Designing a minibinder against an LmrA/YxaF-like regulator domain

The binder covers a largely helical surface, with nonpolar side chains bordered by charged ones, on the C-terminal domain of a Saccharopolyspora LmrA/YxaF-like transcriptional regulator. All structures and binding outcomes here are computed predictions; none comes from an experiment.

Target: MATVALEASAESPQVRTACDDAYRSWLRQLTTKFEEWGVTRAEQRAVAALSMLEGALLLCRVQRGLTPLQTVADQLVELLTAARTEES

Starting design: FPPQYKWIFEFAPDPKKGIELASLLERLLEIPDEIVSSKQFKELMKTKPDIIFLLIEIVFDRVNS

In silico complex, binder last:
């Protein structure tokens, strides 16, 4: 029963709502930064970047190492460099 | 910082941002895989966006340099 109480606090409706609100806020902020920086398709690219970074941080915690973040950071430099040069 | 953090200081043009990112990542890796308290969860939900937005700033710094 103690395990169920701990899992309920981690997976509770209140935690799920706070997570959803947080991710919506982060996505909006990231989209705004991309727009200000001149990235085309800013919202779509912000979704991709946030997904890549969340995945990288998850893997860093699992692996206890920074290689996933290093890989994603390098990929983000390439993607954002290309996104600025795709203007027509 | 341990050797695995060395890449950050080569990646970040601004060394102050590199130090900040390394510190945040150190905190992230100290959070247990299994989160058993609301304090640990709140720390995770604060530390992740701090890392994400700082890294994006560093990426912009690199693209502009």
């Amino acid at each position: 029963m103690a395990t169920v109480a701990l899992e309920a606090s981690a997976e509770s409706p209140q935690v799920r709502t706070a997570c959803d609100d947080a991710y919506r806020s982060w996505l909006r902020q990231l989209t705004t930064k991309f727009e200000e920086w001149g990235v085309t398709r800013a919202e779509q690219r912000a979704v991709a970047a946030l997904s890549m970074l969340e995945g990288a941080l998850l893997l860093c915690r699992v692996q206890r190492g920074l290689t996933p973040l290093q890989t994603v950071a390098d990929q983000l430099v390439e993607l954002l460099t290309a996104a600025r040069t795709e203007e027509s | 910082f341990p050797p695995q953090y060395k890449w950050i200081f080569e990646f970040a043009p601004d060394p102050k941002k590199g130090i900040e990112l390394a510190s945040l990542l150190e905190r992230l890796l100290e959070i247990p895989d299994e989160i058993v308290s609301s304090k640990q969860f709140k720390e995770l939900m604060k530390t992740k966006p701090d890392i994400i937005f700082l890294l994006i700033e560093i990426v912009f710094d690199r693209v502009n340099s």

Substitutions always refer to the 65-residue binder. Each mutant is made from and compared with the current lead, initially the starting design.

What does F60H, in the third helix, do?

Prediction: The mutant ranks higher and becomes the current lead. Phe60 lay against the target's Phe34, Trp37 and Leu80. Histidine keeps only Trp37, which the binder's Ile56 now also reaches. A smaller, more polar ring may suit this spot, though the contacts do not clearly explain the gain.

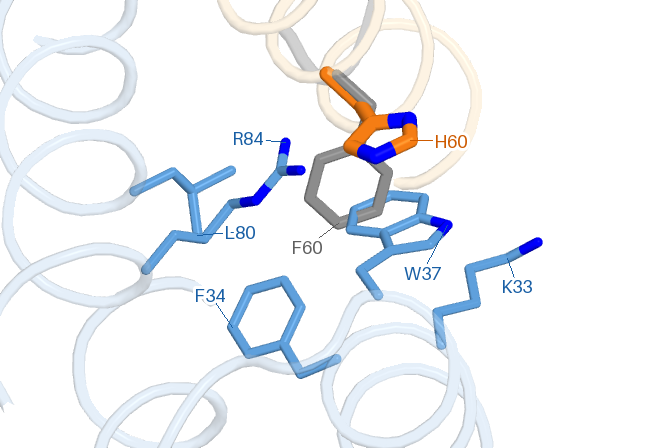
F60H near target Phe34, Trp37 and Leu80, with the old side chain gray, the new one orange and target residues blue. In every panel, a dashed line is a polar contact in that particular model; some don't hold up in repeat predictions, and the text doesn't count them.

How does L55Q, in the same helix, fare?

Prediction: It ranks far lower, and cannot be placed reliably on the target. Leu55 sits against the target's Leu53, Leu69 and Ala73, a greasy patch that probably offers glutamine's amide no hydrogen-bond partner.

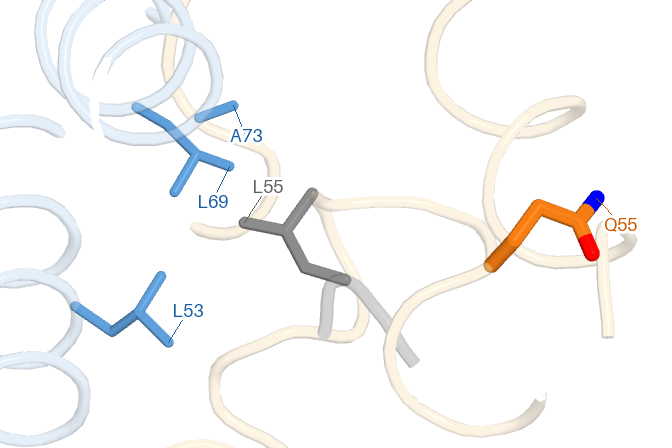
L55Q overlaid on the earlier pose, with target Leu53, Leu69 and Ala73.

What follows from combining L29K, P49V and V63N?

Prediction: The combination ranks lower. Lys29 gives up leucine's contacts with the target's Cys60 and Arg64, while Val49 stays on target Trp26. Asn63 trades packing on target Val77 and Arg84 for a hydrogen bond to Thr81. Lost nonpolar contact may be the cost, but no substitution is isolated.

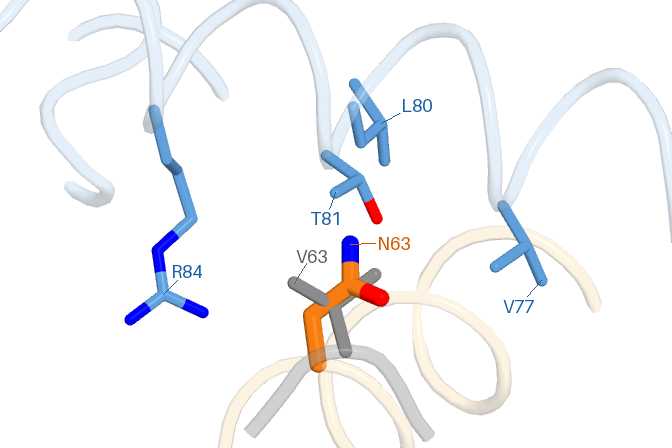
V63N with target Val77, Leu80, Thr81 and Arg84.

How do P32K, E57Q and R62M perform together?

Prediction: This mutant ranks much lower, with no dependable binding geometry. In the current lead, Pro32 makes a backbone hydrogen bond to target Arg61, Glu57 grazes Lys33 and Trp37, and Arg62 rests on Val77. Losing proline might loosen the loop, but the cause is unresolved.

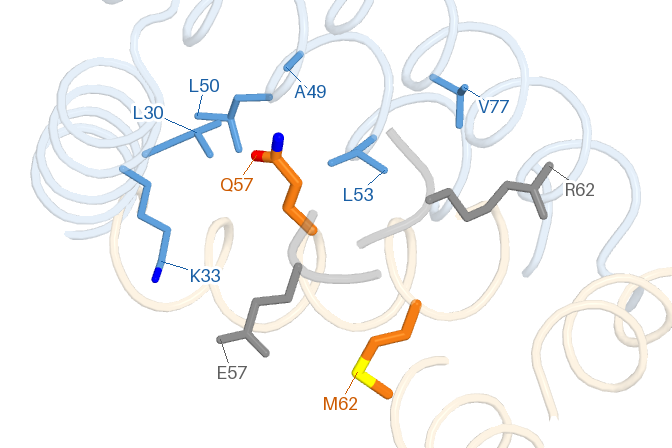
R62M and E57Q overlaid on the earlier pose, with target Lys33 and Val77 among the residues drawn.

What about F41Y, F53P and V63T?

Prediction: The trio ranks far lower, and its placement is uncertain. Phe41 covered target Cys19, Val63 met Val77 and Arg84, and Phe53 spanned Trp26, Gln29, Leu30 and Lys33. Proline is the likeliest culprit, since it removes that ring and tends to break helices, though it is not tested alone.

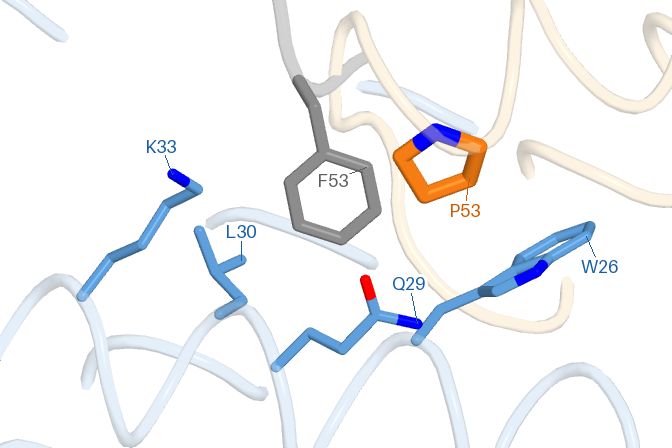
F53P overlaid on the earlier pose, with target Trp26, Gln29, Leu30 and Lys33.

Where does L28V, in the second helix, rank?

Prediction: Far lower. Leucine touches the target's Leu57 and Arg61; valine keeps Arg61, adding a backbone hydrogen bond, but misses Leu57. The binder's Leu55 and Ile56 also lose contacts, suggesting that a short side chain here unsettles the wider interface.

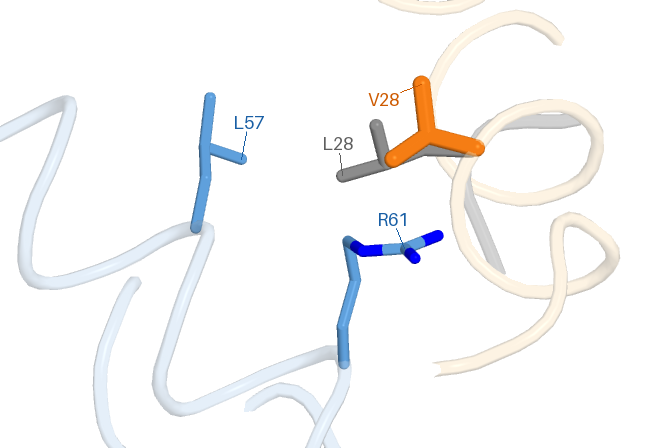
L28V with target Leu57 and Arg61.

What is the effect of D33E, in the loop after that helix?

Prediction: The ranking is essentially unchanged, and the current lead stays. Aspartate's salt bridge to target Arg64 gives way to a backbone hydrogen bond with Arg61 and packing on Val62, apparently an even trade.

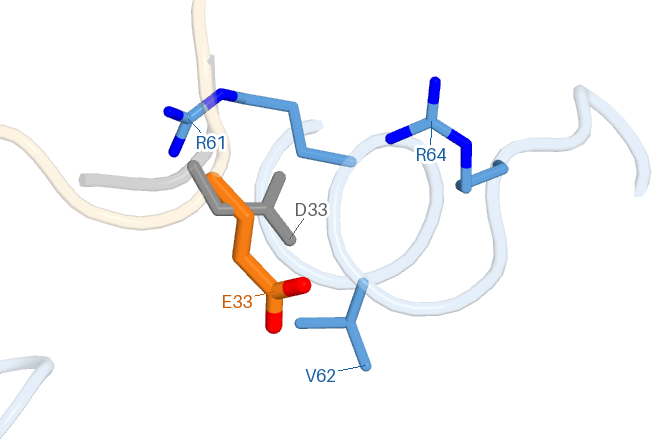
D33E with target Arg61, Val62 and Arg64.

How does a mutant with F11L, P49R and R62K compare?

Prediction: It ranks higher, and the current lead now carries these substitutions along with F60H. Arg49 retains proline's contact with target Trp26 and adds a hydrogen bond to Gln29. Leu11 only brushes target Ala73 and Val77, where phenylalanine packed, and Lys62 similarly eases off Val77. Elsewhere, the binder's Met45, Ile56 and Val63 gain Tyr23, Leu76 and Leu80, respectively. The new bond or the repacking could help, but credit belongs to the set.

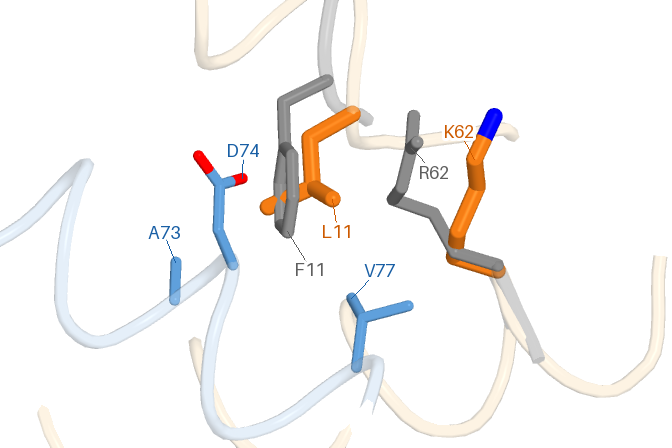
F11L and R62K with target Ala73, Asp74 and Val77.

What happens with W7Y, S38M and I51W?

Prediction: The result ranks lower despite new contacts. Tyr7 loses target Leu69 but hydrogen-bonds to Asp74, Met38 reaches Gln14 and Val15 where serine had no lasting partner, and Trp51 extends from Leu57 to Leu53 and Leu69. The binder's Leu28 and Pro32 lose their packing and hydrogen bond, respectively, with target Arg61, so added bulk may shift the fit.

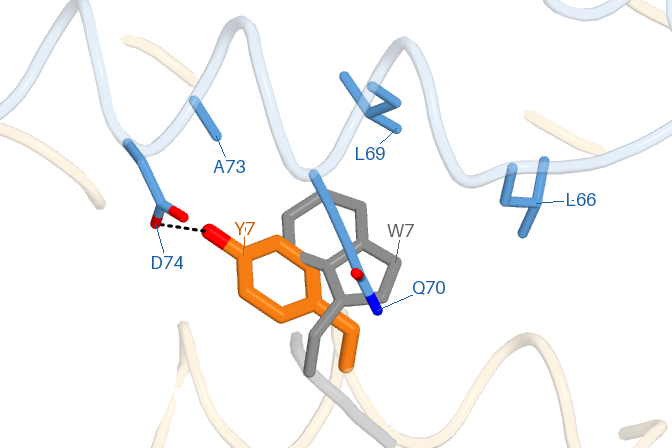
W7Y with target Leu69, Gln70, Ala73 and Asp74.

How do Y5S, L11I and V59I fare?

Prediction: They rank level with the current lead and are not kept. Ser5 largely gives up tyrosine's contact with target Leu66, Ile11 loses an already faint contact, and Ile59 exchanges Leu80 for Ala73. These positions seem adaptable, although effects could cancel.

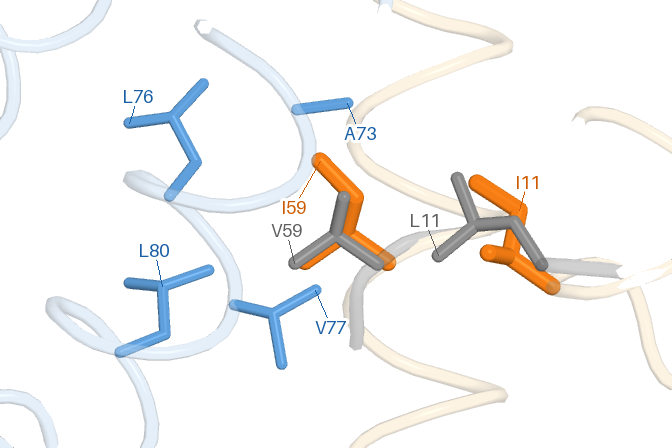
V59I and L11I with target Ala73, Leu76, Val77 and Leu80.

What does I52K do in the third helix?

Prediction: The mutant ranks lower. Isoleucine nestles among the target's Trp26, Leu50, Leu53, Glu54 and Leu57. Lysine forms a salt bridge with Glu54 but loses Leu50, and the ion pair probably cannot repay putting a charge in such nonpolar surroundings.

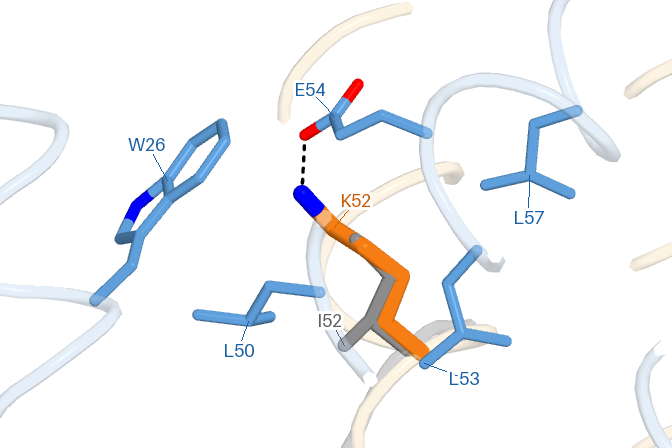
I52K with target Trp26, Leu50, Leu53, Glu54 and Leu57.

What comes of L25I, K48R and V59I?

Prediction: Together they rank lower. Ile25 keeps target Leu66 and Leu69, and Ile59 again swaps Leu80 for Ala73. Arg48 preserves the salt bridge to target Glu54 but drops lysine's hydrogen bond to Tyr23, a plausible though unproven cause.

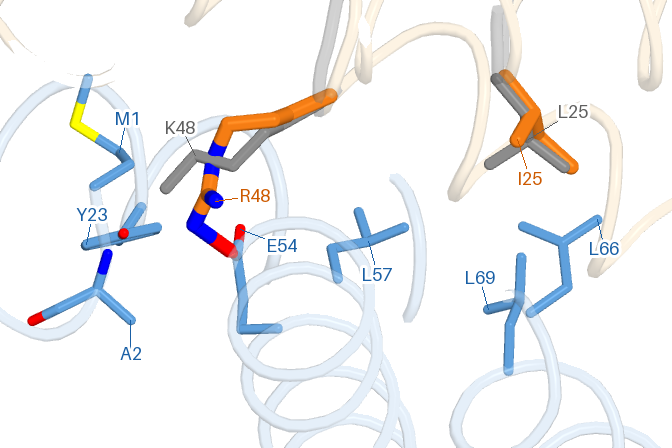
K48R and L25I with target Tyr23, Glu54, Leu57, Leu66 and Leu69.

How does L28F compare?

Prediction: It ranks about the same, leaving the current lead in place. Like leucine, phenylalanine touches both target Leu57 and Arg61, suggesting that reach matters more than exact shape.

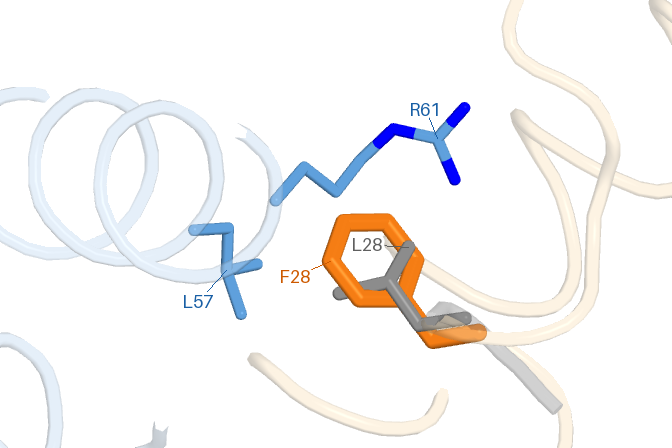
L28F with target Leu57 and Arg61.

Where do L25I, V59S and H60R place the design?

Prediction: The ranking holds steady, and none is adopted. Ile25 retains leucine's contacts, Ser59 keeps target Leu76 but loses Val77 and Leu80, and Arg60 lies on Trp37 as histidine did. This end of the helix appears to tolerate polarity. With L25I and V59I each present in a neutral mutant, suspicion for the earlier drop falls more on K48R.

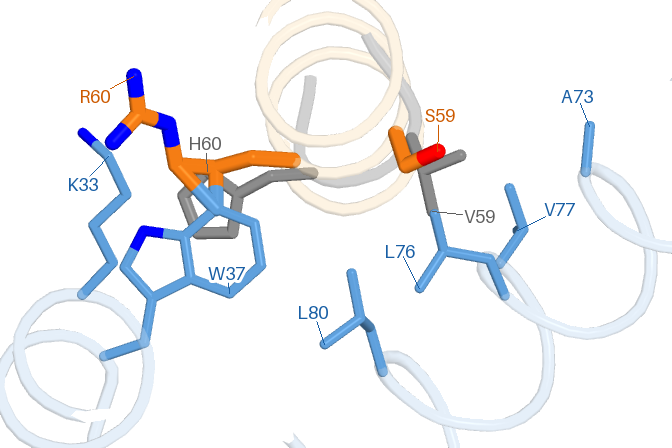
V59S and H60R with target Trp37, Leu76, Val77 and Leu80.

What does the loop substitution E34L do?

Prediction: It ranks alongside the current lead, which stays. Glutamate skims target Thr3 and leucine skims Met1, probably too lightly for their chemistry to matter.

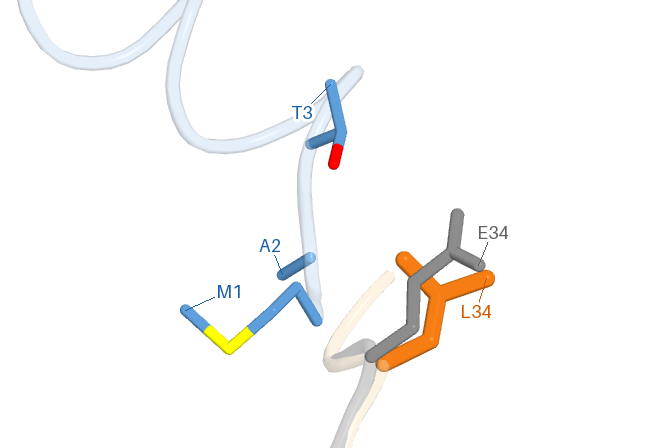
E34L with target Met1, Ala2 and Thr3.

How does L28Y fare?

Prediction: It ranks neither higher nor lower and is set aside. Tyrosine preserves the contacts with target Leu57 and Arg61 and adds a hydrogen bond to Leu57's backbone. That bond may merely replace one to water.

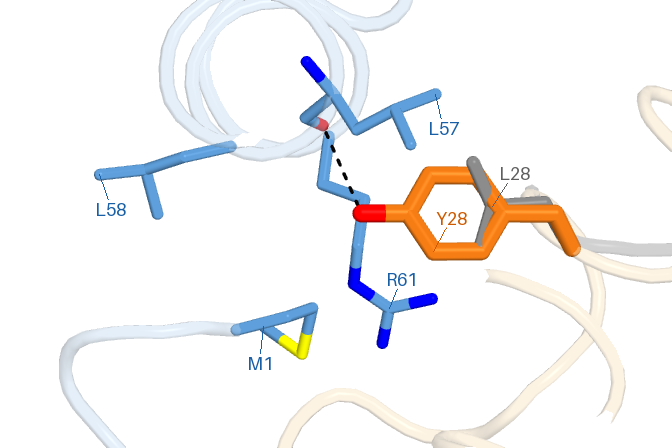
L28Y with target Leu57, Leu58 and Arg61.

What is the effect of I56V, in the third helix?

Prediction: The rank barely moves, so isoleucine remains. Valine keeps the target's Leu30 and Trp37 but loses Phe34, Leu53 and Leu76. The contacts do not explain why this costs so little.

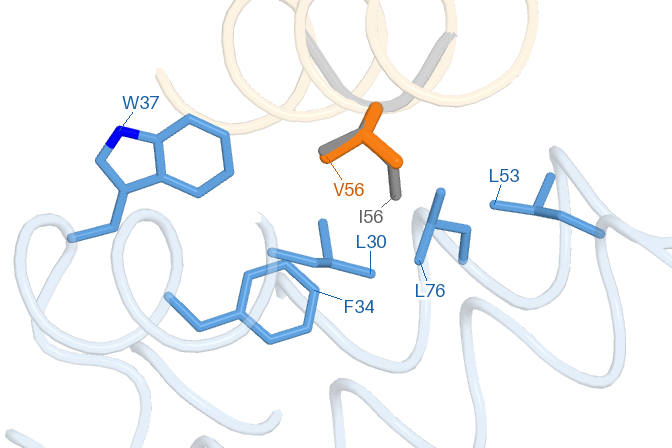
I56V with target Leu30, Phe34, Trp37, Leu53 and Leu76.

The best design overall carries F11L, P49R, F60H and R62K. It ranks higher than the start, and its interface is predicted with confidence.

Final design: FPPQYKWIFELAPDPKKGIELASLLERLLEIPDEIVSSKQFKELMKTKRDIIFLLIEIVHDKVNS

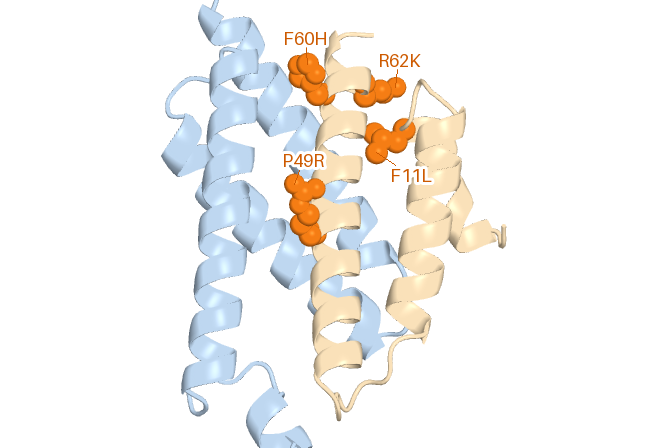
The final complex, with the target pale blue, the binder pale orange and side chains that differ from the start as orange spheres.

For this target, the predictions favor a nonpolar center on the binder's third helix: Ile52 and Leu55 around target Leu53, with Phe53 over Trp26 and Leu30. Binder position 28 needs enough length to reach target Leu57, which leucine, phenylalanine and tyrosine all supply. Around this center, the favored design has Lys48 pairing with target Glu54 and Tyr23, Arg49 bonding to Gln29, and His60 against Trp37, though only histidine's benefit is isolated. Binder positions 33, 34 and 56 accept the replacements tried, as do 5, 11, 25 and 59 in some combinations. The predictions argue against glutamine at 55, lysine at 52, valine at 28 and, less directly, proline at 53 and arginine at 48. An extra hydrogen bond or salt bridge is not expected to strengthen binding when it costs central packing.